# Antibody substitutions against a Bacillota spore coat protein

Target spore coat protein (residues unprefixed): MHNITLRELMDLEAHLRLEGTNITTFNHYSRECQDPQLKSFCQDMSQRRMQAFQMLANNLSGSNYQ

Starting Fv (heavy chain H:, light chain L:, each numbered sequentially): VH: QVQLQESGPGLVKPSETLSLTCTVSGGPFNSILLDWGWIRQPPGKGLEWIGSISFLGTTEYNPSLKSRVTISVDTSKNQFSLKMNSMTAADTAVYYCARLQLGYSTGGGFYYGWYFDYWGQGTLVTVSS VL: QSALTQPPSVSGAPGQRVAISCTGSSANIGPGNPVHWYQQLPRTAPKLLIYGNSNRPSGVPDRFSGSQSGTSASLVITGLQPEDEADYFCQSWDFFGTAYVFGTGTKVTVL

In silico complex, binder last:
Amino acid sequence: MHNITLRELMDLEAHLRLEGTNITTFNHYSRECQDPQLKSFCQDMSQRRMQAFQMLANNLSGSNYQ
Amino acid sequence: QVQLQESGPGLVKPSETLSLTCTVSGGPFNSILLDWGWIRQPPGKGLEWIGSISFLGTTEYNPSLKSRVTISVDTSKNQFSLKMNSMTAADTAVYYCARLQLGYSTGGGFYYGWYFDYWGQGTLVTVSS
Amino acid sequence: QSALTQPPSVSGAPGQRVAISCTGSSANIGPGNPVHWYQQLPRTAPKLLIYGNSNRPSGVPDRFSGSQSGTSASLVITGLQPEDEADYFCQSWDFFGTAYVFGTGTKVTVL
């Protein structure tokens, strides 16, 4: 059972949504960019953001805040 | 079993404000992996997302409706509400509340997305003079 | 706001296979941008049928399957049953519109 303050929970929500936005953005530009270097960068960053997101979401998945 | 139920008036006059409330029971409410949303469906037509709110009060709105929509949440009652200003006949629709579940997966490719896993029964709102 | 394009109707006899397409753009369907599907029986609320392109929630029969390729998605119903007669909607996130978008809807008729 986690002891999470309201402030900490709000910060975690913001980070979760930011990482989700990062994944969506890098996935989109990895498909749309014509510059090979930028496309490759977006693909790499999408993978890195996915890993970070997964770690964060898994640590939160069993928690309900009362 | 999670249940959502819409409540509010079924008739609204043109130019007035629609006010609906959704009551959630049978499952968790206070989770940052969930969102609470409003969707509408004009008779015989498709579905349109209006907006959503987290139990912490973080809102997202359909840009096409944002100027006249306000969504709020009351965690003490497991409720969230919709207000939509300046109603017209074009706003006549069945209004649904729904739970959004955050989806993600590492198997076979990662994705990030919210989907509507539980819906209320819907309430018809008619805008008529 | 963009909508995802679906055929207005498809039909099949009991036991047959029907497929429902959901056509979008790179802004709303693609790798990492999943498609979800909802069944709406007559005069009822939509019900989640498929999420994350191909996952079935508990209680949804395995004759329903989903897939995504390119900027399109597909819902396939095998072994069509009379109770499958309903409207079906796809849904995704539209990156540029910053909105959840639903498909135009497909009525499945069981002959």

All structures and binding effects here are computed, so they are informed guesses rather than measurements.

## 1. CDR-H1 and CDR-H2

Q: Does H:I32R/H:S54T make this antibody a better binder?

A: No, a worse one is predicted. H:I32 packs against L9, L12, E13 and L60, a largely hydrophobic patch that probably suits arginine poorly; H:R32 lies along E13, A14 and R17 instead. H:T54 loses serine's hydrogen bond to E13. The starting design remains the parent sequence, the best so far.

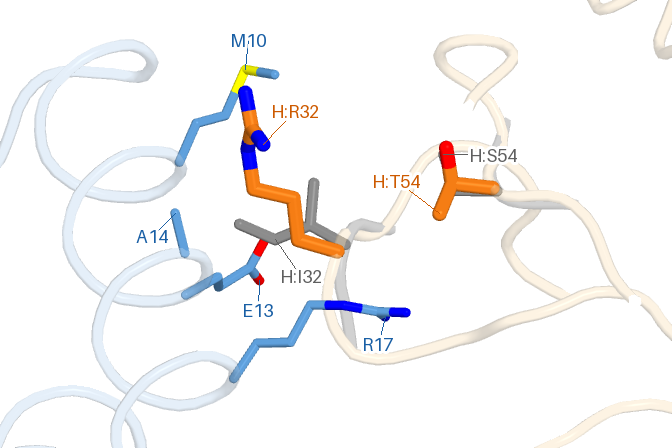
H:I32R/H:S54T near M10, E13, A14 and R17, with the old binder laid onto the new pose (old side chains gray, new orange, target blue). Dashes in these pictures mark polar contacts in a single prediction; the text goes by what most predictions agree on, which may be fewer bonds.

## 2. CDR-H1 and CDR-L3

Q: Is H:D35N/L:F96I worth synthesizing for tighter binding?

A: No, it is predicted to bind worse. Neutral H:N35 reduces the salt bridge with R17 to a hydrogen bond, and L:I96 hardly reaches H28, where phenylalanine rests. Either loss could be responsible.

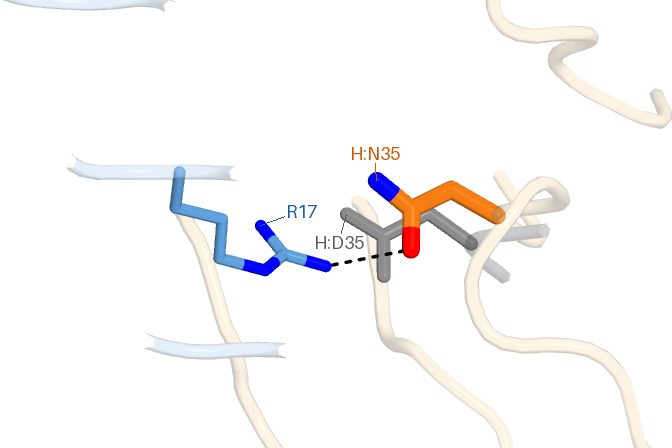
H:D35N beside R17.

## 3. CDR-H3 and CDR-L3

Q: How does binding shift, if at all, with H:T106V/L:F95L?

A: It shifts upward in the prediction. H:106 only grazes Q54 either way, and L:L95 keeps phenylalanine's contacts with T24, T25 and H28. The smaller leucine may let CDR-L1 settle, since L:S26 and L:A27 gain hydrogen bonds to H28. This variant becomes the parent sequence.

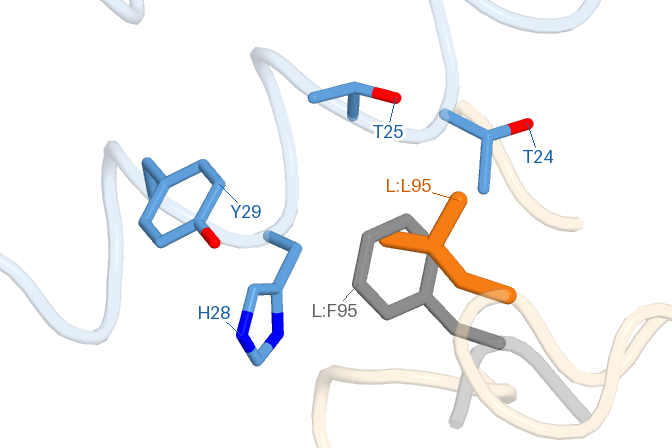
L:F95L beside T24, T25, H28 and Y29.

## 4. CDR-H1 and CDR-H3

Q: I need a binder at least as good as the parent sequence. Does H:I32L/H:V106F clear that bar?

A: Yes, it roughly matches it in predicted binding. H:L32 keeps isoleucine's contacts and adds Y65. The bulkier H:F106 reaches M50 and Q54, but H:Y111 leaves I23, M50 and F53, perhaps cancelling the gain. The parent sequence stays.

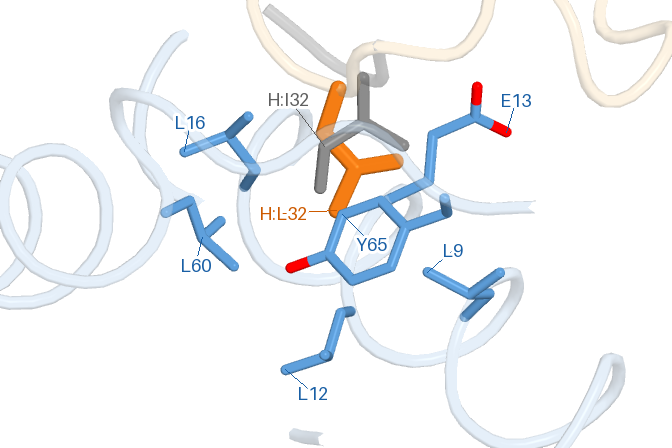
H:I32L among L9, E13, L60 and Y65.

## 5. CDR-H1 and CDR-L3

Q: Does H:L33T/L:L95I leave binding unchanged?

A: Yes, predicted binding is about the same. H:T33 rests on S61 as leucine does, and L:I95 keeps T24 and H28 while losing T25. Both sites seem to tolerate these branched side chains, but neither substitution is kept.

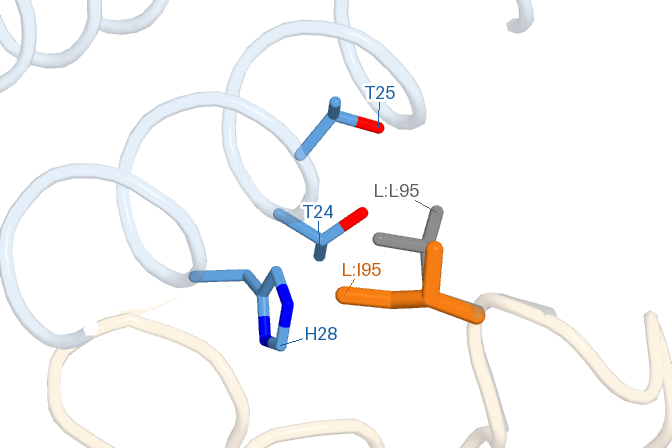
L:L95I beside T24, T25 and H28.

## 6. CDR-H1

Q: Does binding get worse or better with H:I32S/H:D35S?

A: Better, the prediction suggests. H:S32 trades packing on L9 and L60 for a hydrogen bond to E13. H:S35 gives up the salt bridge to R17, but H:E60 forms one instead, which may make the aspartate dispensable. Both serines enter the parent sequence.

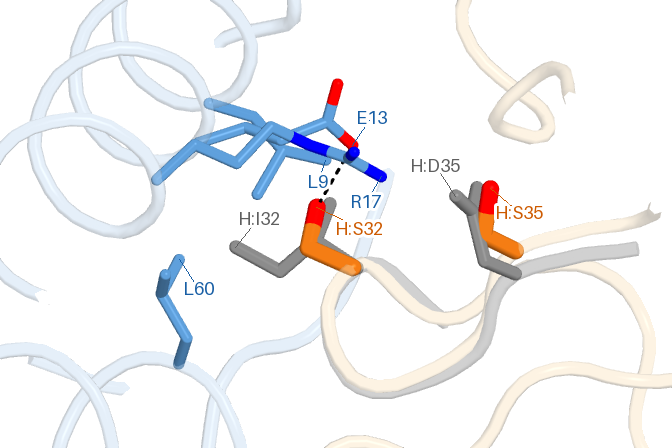
H:I32S/H:D35S near L9, E13, R17 and L60.

## 7. CDR-H1 and CDR-H2

Q: Does H:S32I/H:F55Y make this a better binder?

A: Yes, it is predicted to. H:I32 gives up serine's hydrogen bond and again covers L9 and L60. H:Y55 keeps phenylalanine's packing on Y65 and adds packing and a hydrogen bond with N64, plausibly through its hydroxyl. Both substitutions carry forward.

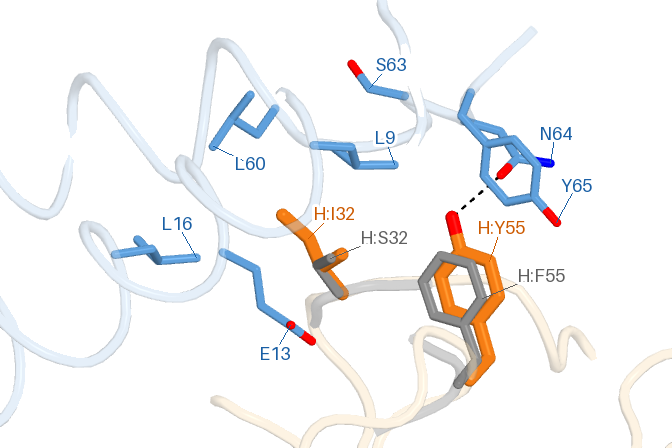
H:S32I/H:F55Y near L9, E13, L60, N64 and Y65.

## 8. CDR-H2 and CDR-H3

Q: Is H:L56E/H:S105Y worth making if my goal is tighter binding?

A: No, predicted binding is far worse, and the antibody cannot be placed reliably. In the parent sequence, H:L56 lies against L9, M10, E13 and Y65, while H:S105 makes a backbone hydrogen bond with Q54. Glutamate would put negative charge beside E13 and hydrophobic residues, though tyrosine's bulk could also interfere.

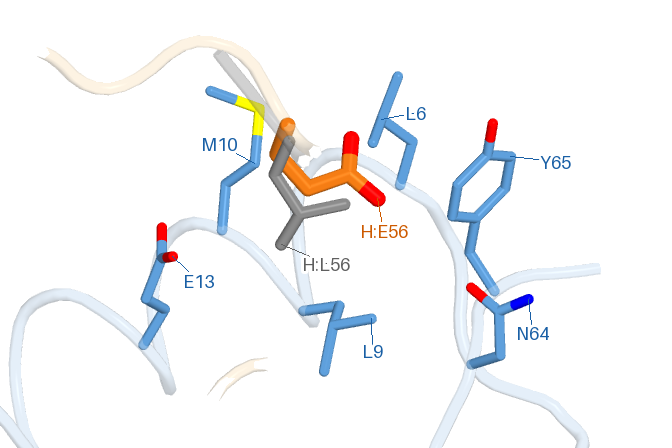
H:L56E near L9, M10, E13 and Y65, with the variant laid onto the earlier design's pose.

## 9. CDR-H3 and CDR-L3

Q: Which way does binding shift, if at all, with H:G108S/L:L95F?

A: It shifts sharply downward in the prediction. L:F95 adds T24 and T25 to leucine's H28 contact. H:S108 loses glycine's faint touch on Q54, and H:V106 loses its backbone hydrogen bonds to Q54 and N58. The loop may need glycine's flexibility.

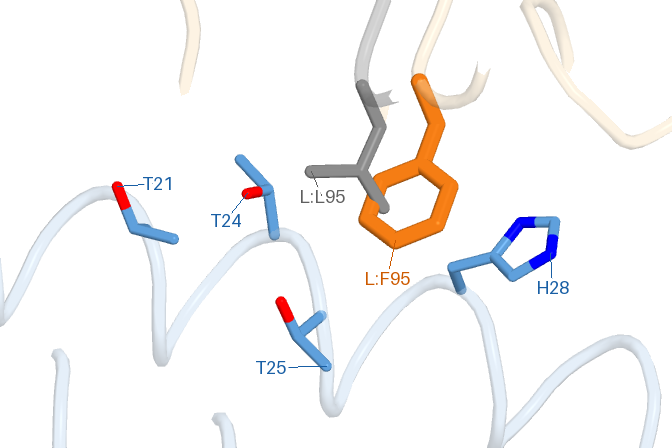
L:L95F beside T21, T24, T25 and H28.

## 10. CDR-H2 and CDR-H3

Q: Is H:Y55T/H:G108Y at least as good as the parent sequence?

A: No, it is predicted to fall far short. The shorter H:T55 hydrogen-bonds to Y65 but no longer reaches N64. H:Y108, like glycine, only skims Q54, and H:V106 again loses its bond there, consistent with a disturbed loop.

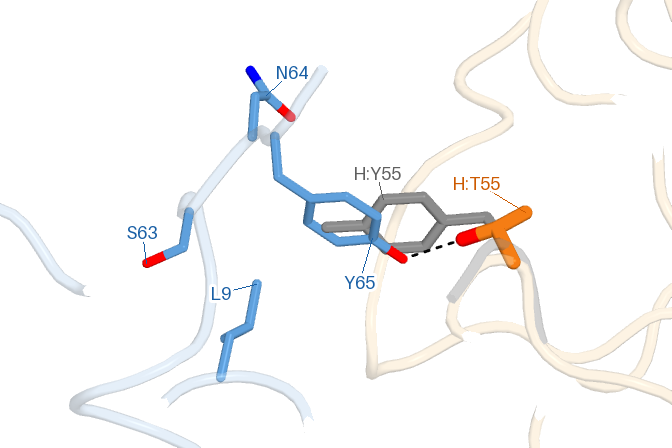
H:Y55T near L9, S63, N64 and Y65.

## 11. CDR-H2 and CDR-L1

Q: Does H:Y55F/L:G32D leave binding unchanged?

A: No, predicted binding drops steeply. Lacking the hydroxyl, H:F55 keeps Y65 but loses N64. L:D32 exchanges glycine's backbone hydrogen bond with T24 for a hydrogen bond to N27 and a salt bridge to R31. These new pairings apparently cannot offset the losses.

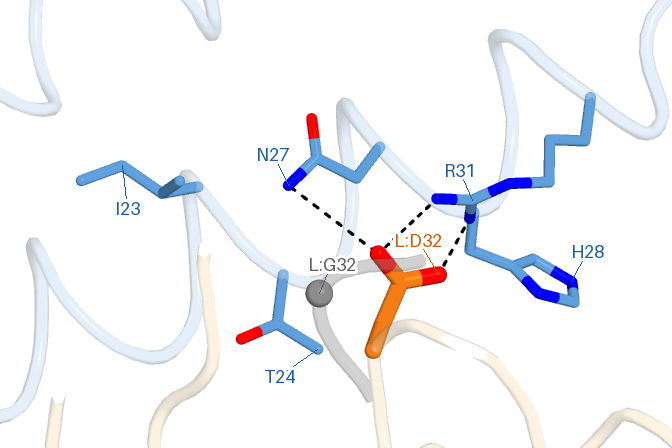
L:G32D near T24, N27 and R31.

## 12. CDR-H3

Q: Is binding worse or better with H:Y104H/H:F110L?

A: Worse, by prediction. The smaller H:H104 retains F53, A57 and the hydrogen bond to N58, but stops packing on Q54. H:L110 swaps a marginal M50 contact for a backbone bond with Q54. Farther away, H:Y55 loses N64, so the cause may not be local.

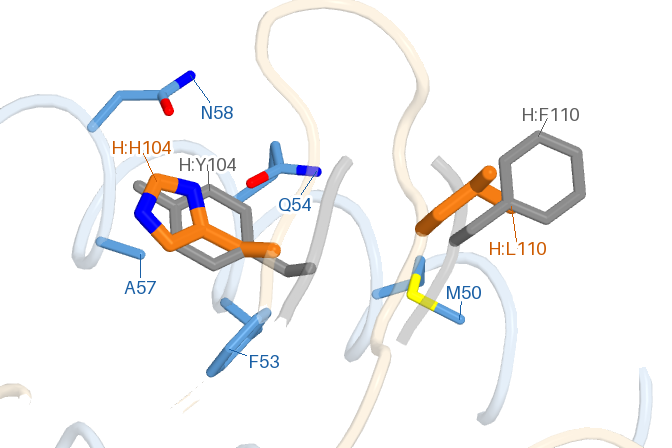
H:Y104H/H:F110L near M50, F53, Q54, A57 and N58.

## 13. CDR-H1 and CDR-H2

Q: Does H:N30Y/H:Y55L make a better binder?

A: No, a far worse one is expected. H:L55, with neither ring nor hydroxyl, lets go of N64 and Y65. H:Y30 only brushes N64, as asparagine does, and Y65, so it probably cannot compensate.

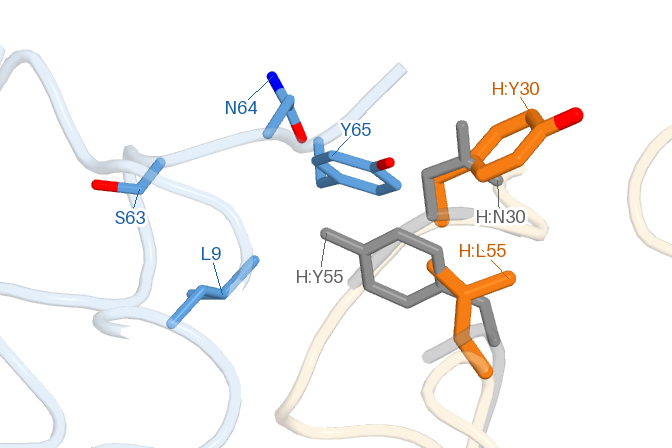
H:N30Y/H:Y55L near S63, N64 and Y65.

## 14. CDR-H2 and CDR-L3

Q: Is H:L56F/L:L95S worth synthesizing for tighter binding?

A: No, it is predicted to bind far worse, with no dependable binding geometry. Phenylalanine may be too bulky for leucine's place against L9 and M10, while serine offers little surface to replace L:L95 against H28.

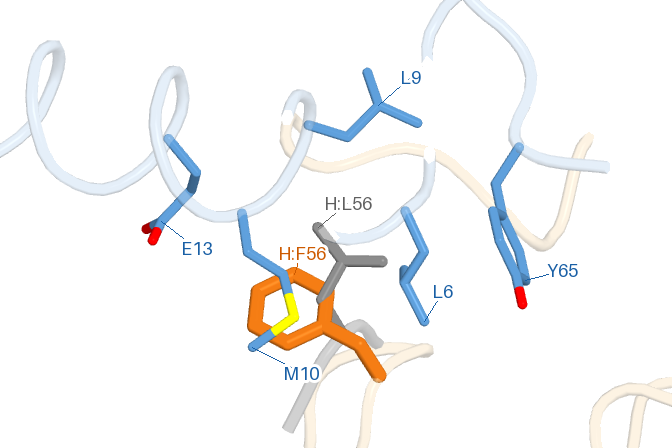
H:L56F near L9, M10, E13 and Y65.

## 15. CDR-H1 and CDR-H2

Q: How, if at all, does H:L33I/H:L56R shift binding?

A: Far downward in the prediction, which again leaves the antibody's placement uncertain. H:33, which rests on S61 in the parent sequence, tolerates threonine in variant 5, so H:R56 is the likelier cause. Arginine could pair with E13 but probably suits L9 and M10 poorly.

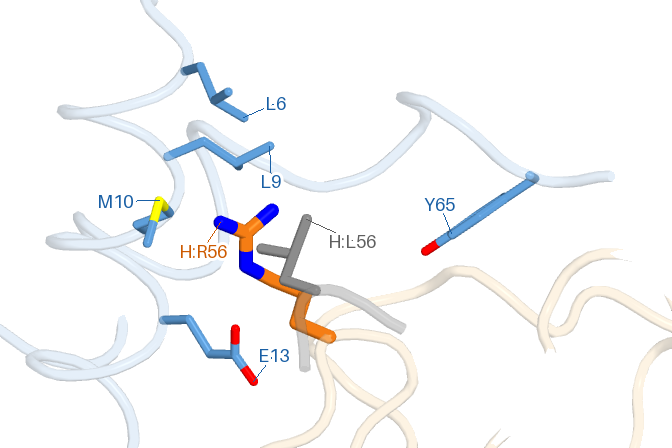
H:L56R near L9, M10, E13 and Y65.

## 16. CDR-H3

Q: I need to match or beat the parent sequence. Does H:L102Y/H:V106H clear that bar?

A: No, predicted binding falls well short. H:Y102 keeps leucine's packing on L16 and F53 and adds a hydrogen bond to the L16 backbone. However, H:H106 loses valine's backbone bonds to Q54 and N58, and H:Y55 loses N64. The larger side chains may displace the antibody.

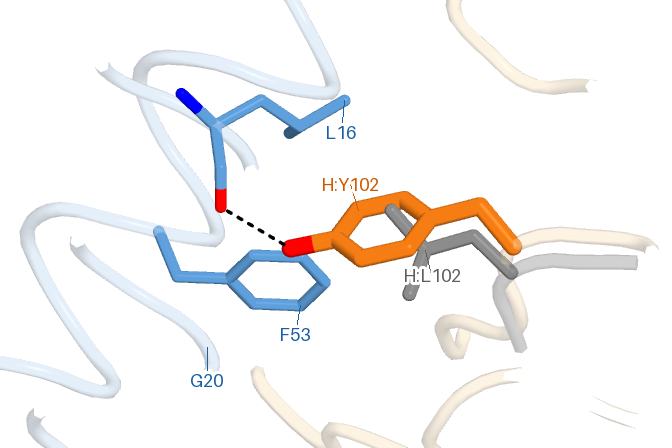
H:L102Y beside L16, G20 and F53.

## 17. CDR-H2 and CDR-H3

Q: Is binding unchanged with H:Y55L/H:F110Y?

A: No, it is predicted to go down sharply. H:L55 again abandons N64 and Y65, while H:Y110, like phenylalanine, scarcely meets M50. The similar result in variant 13 points toward H:Y55L, although it is never tested alone.

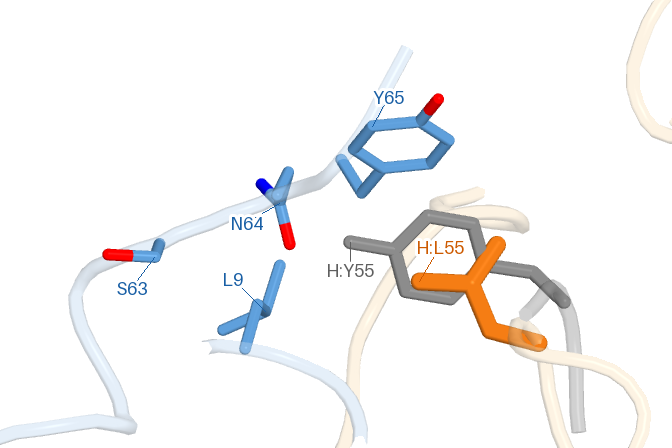
H:Y55L near L9, S63, N64 and Y65.

## What this target wants

Variant 7 is the best overall, with a confidently modelled interface and far better predicted binding than the start. It carries H:D35S/H:F55Y/H:T106V/L:F95L.

Final sequence: VH: QVQLQESGPGLVKPSETLSLTCTVSGGPFNSILLSWGWIRQPPGKGLEWIGSISYLGTTEYNPSLKSRVTISVDTSKNQFSLKMNSMTAADTAVYYCARLQLGYSVGGGFYYGWYFDYWGQGTLVTVSS VL: QSALTQPPSVSGAPGQRVAISCTGSSANIGPGNPVHWYQQLPRTAPKLLIYGNSNRPSGVPDRFSGSQSGTSASLVITGLQPEDEADYFCQSWDLFGTAYVFGTGTKVTVL

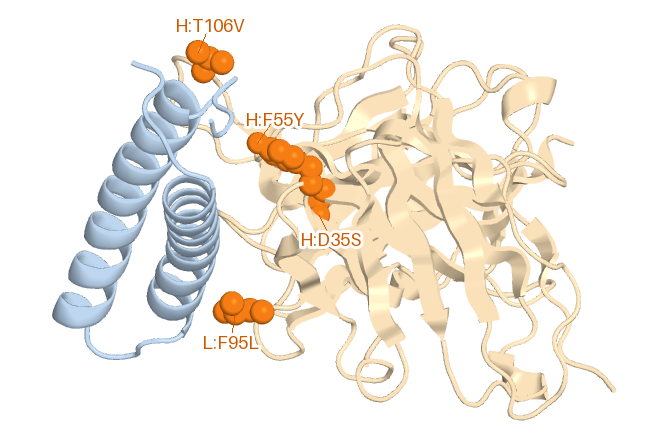
The final complex, with the target pale blue, the binder pale orange and side chains differing from the start as orange spheres.

Because substitutions come in pairs, individual preferences are inferences. The predictions favor tyrosine at H:55, reaching N64 and Y65, and leucine at H:56, against L9 and M10. Isoleucine or leucine suits H:32 beside L9 and L60, though serine is also workable. E13 takes hydrogen bonds from H:S54 and H:T58, and R17 pairs with H:E60 when H:35 is serine.

In CDR-H3, they favor hydrophobic cover from H:L102, H:Y104 and H:Y111 around F53, with backbone bonds to Q54 and N58. On the light chain, leucine or isoleucine at L:95 and phenylalanine at L:96 suit H28.

They disfavor replacing H:Y55 or either glycine at H:108 and L:32, putting arginine at H:32, and adding charge or bulk at H:56. An extra hydrogen bond or salt bridge is no assurance of better predicted binding when established contacts are lost.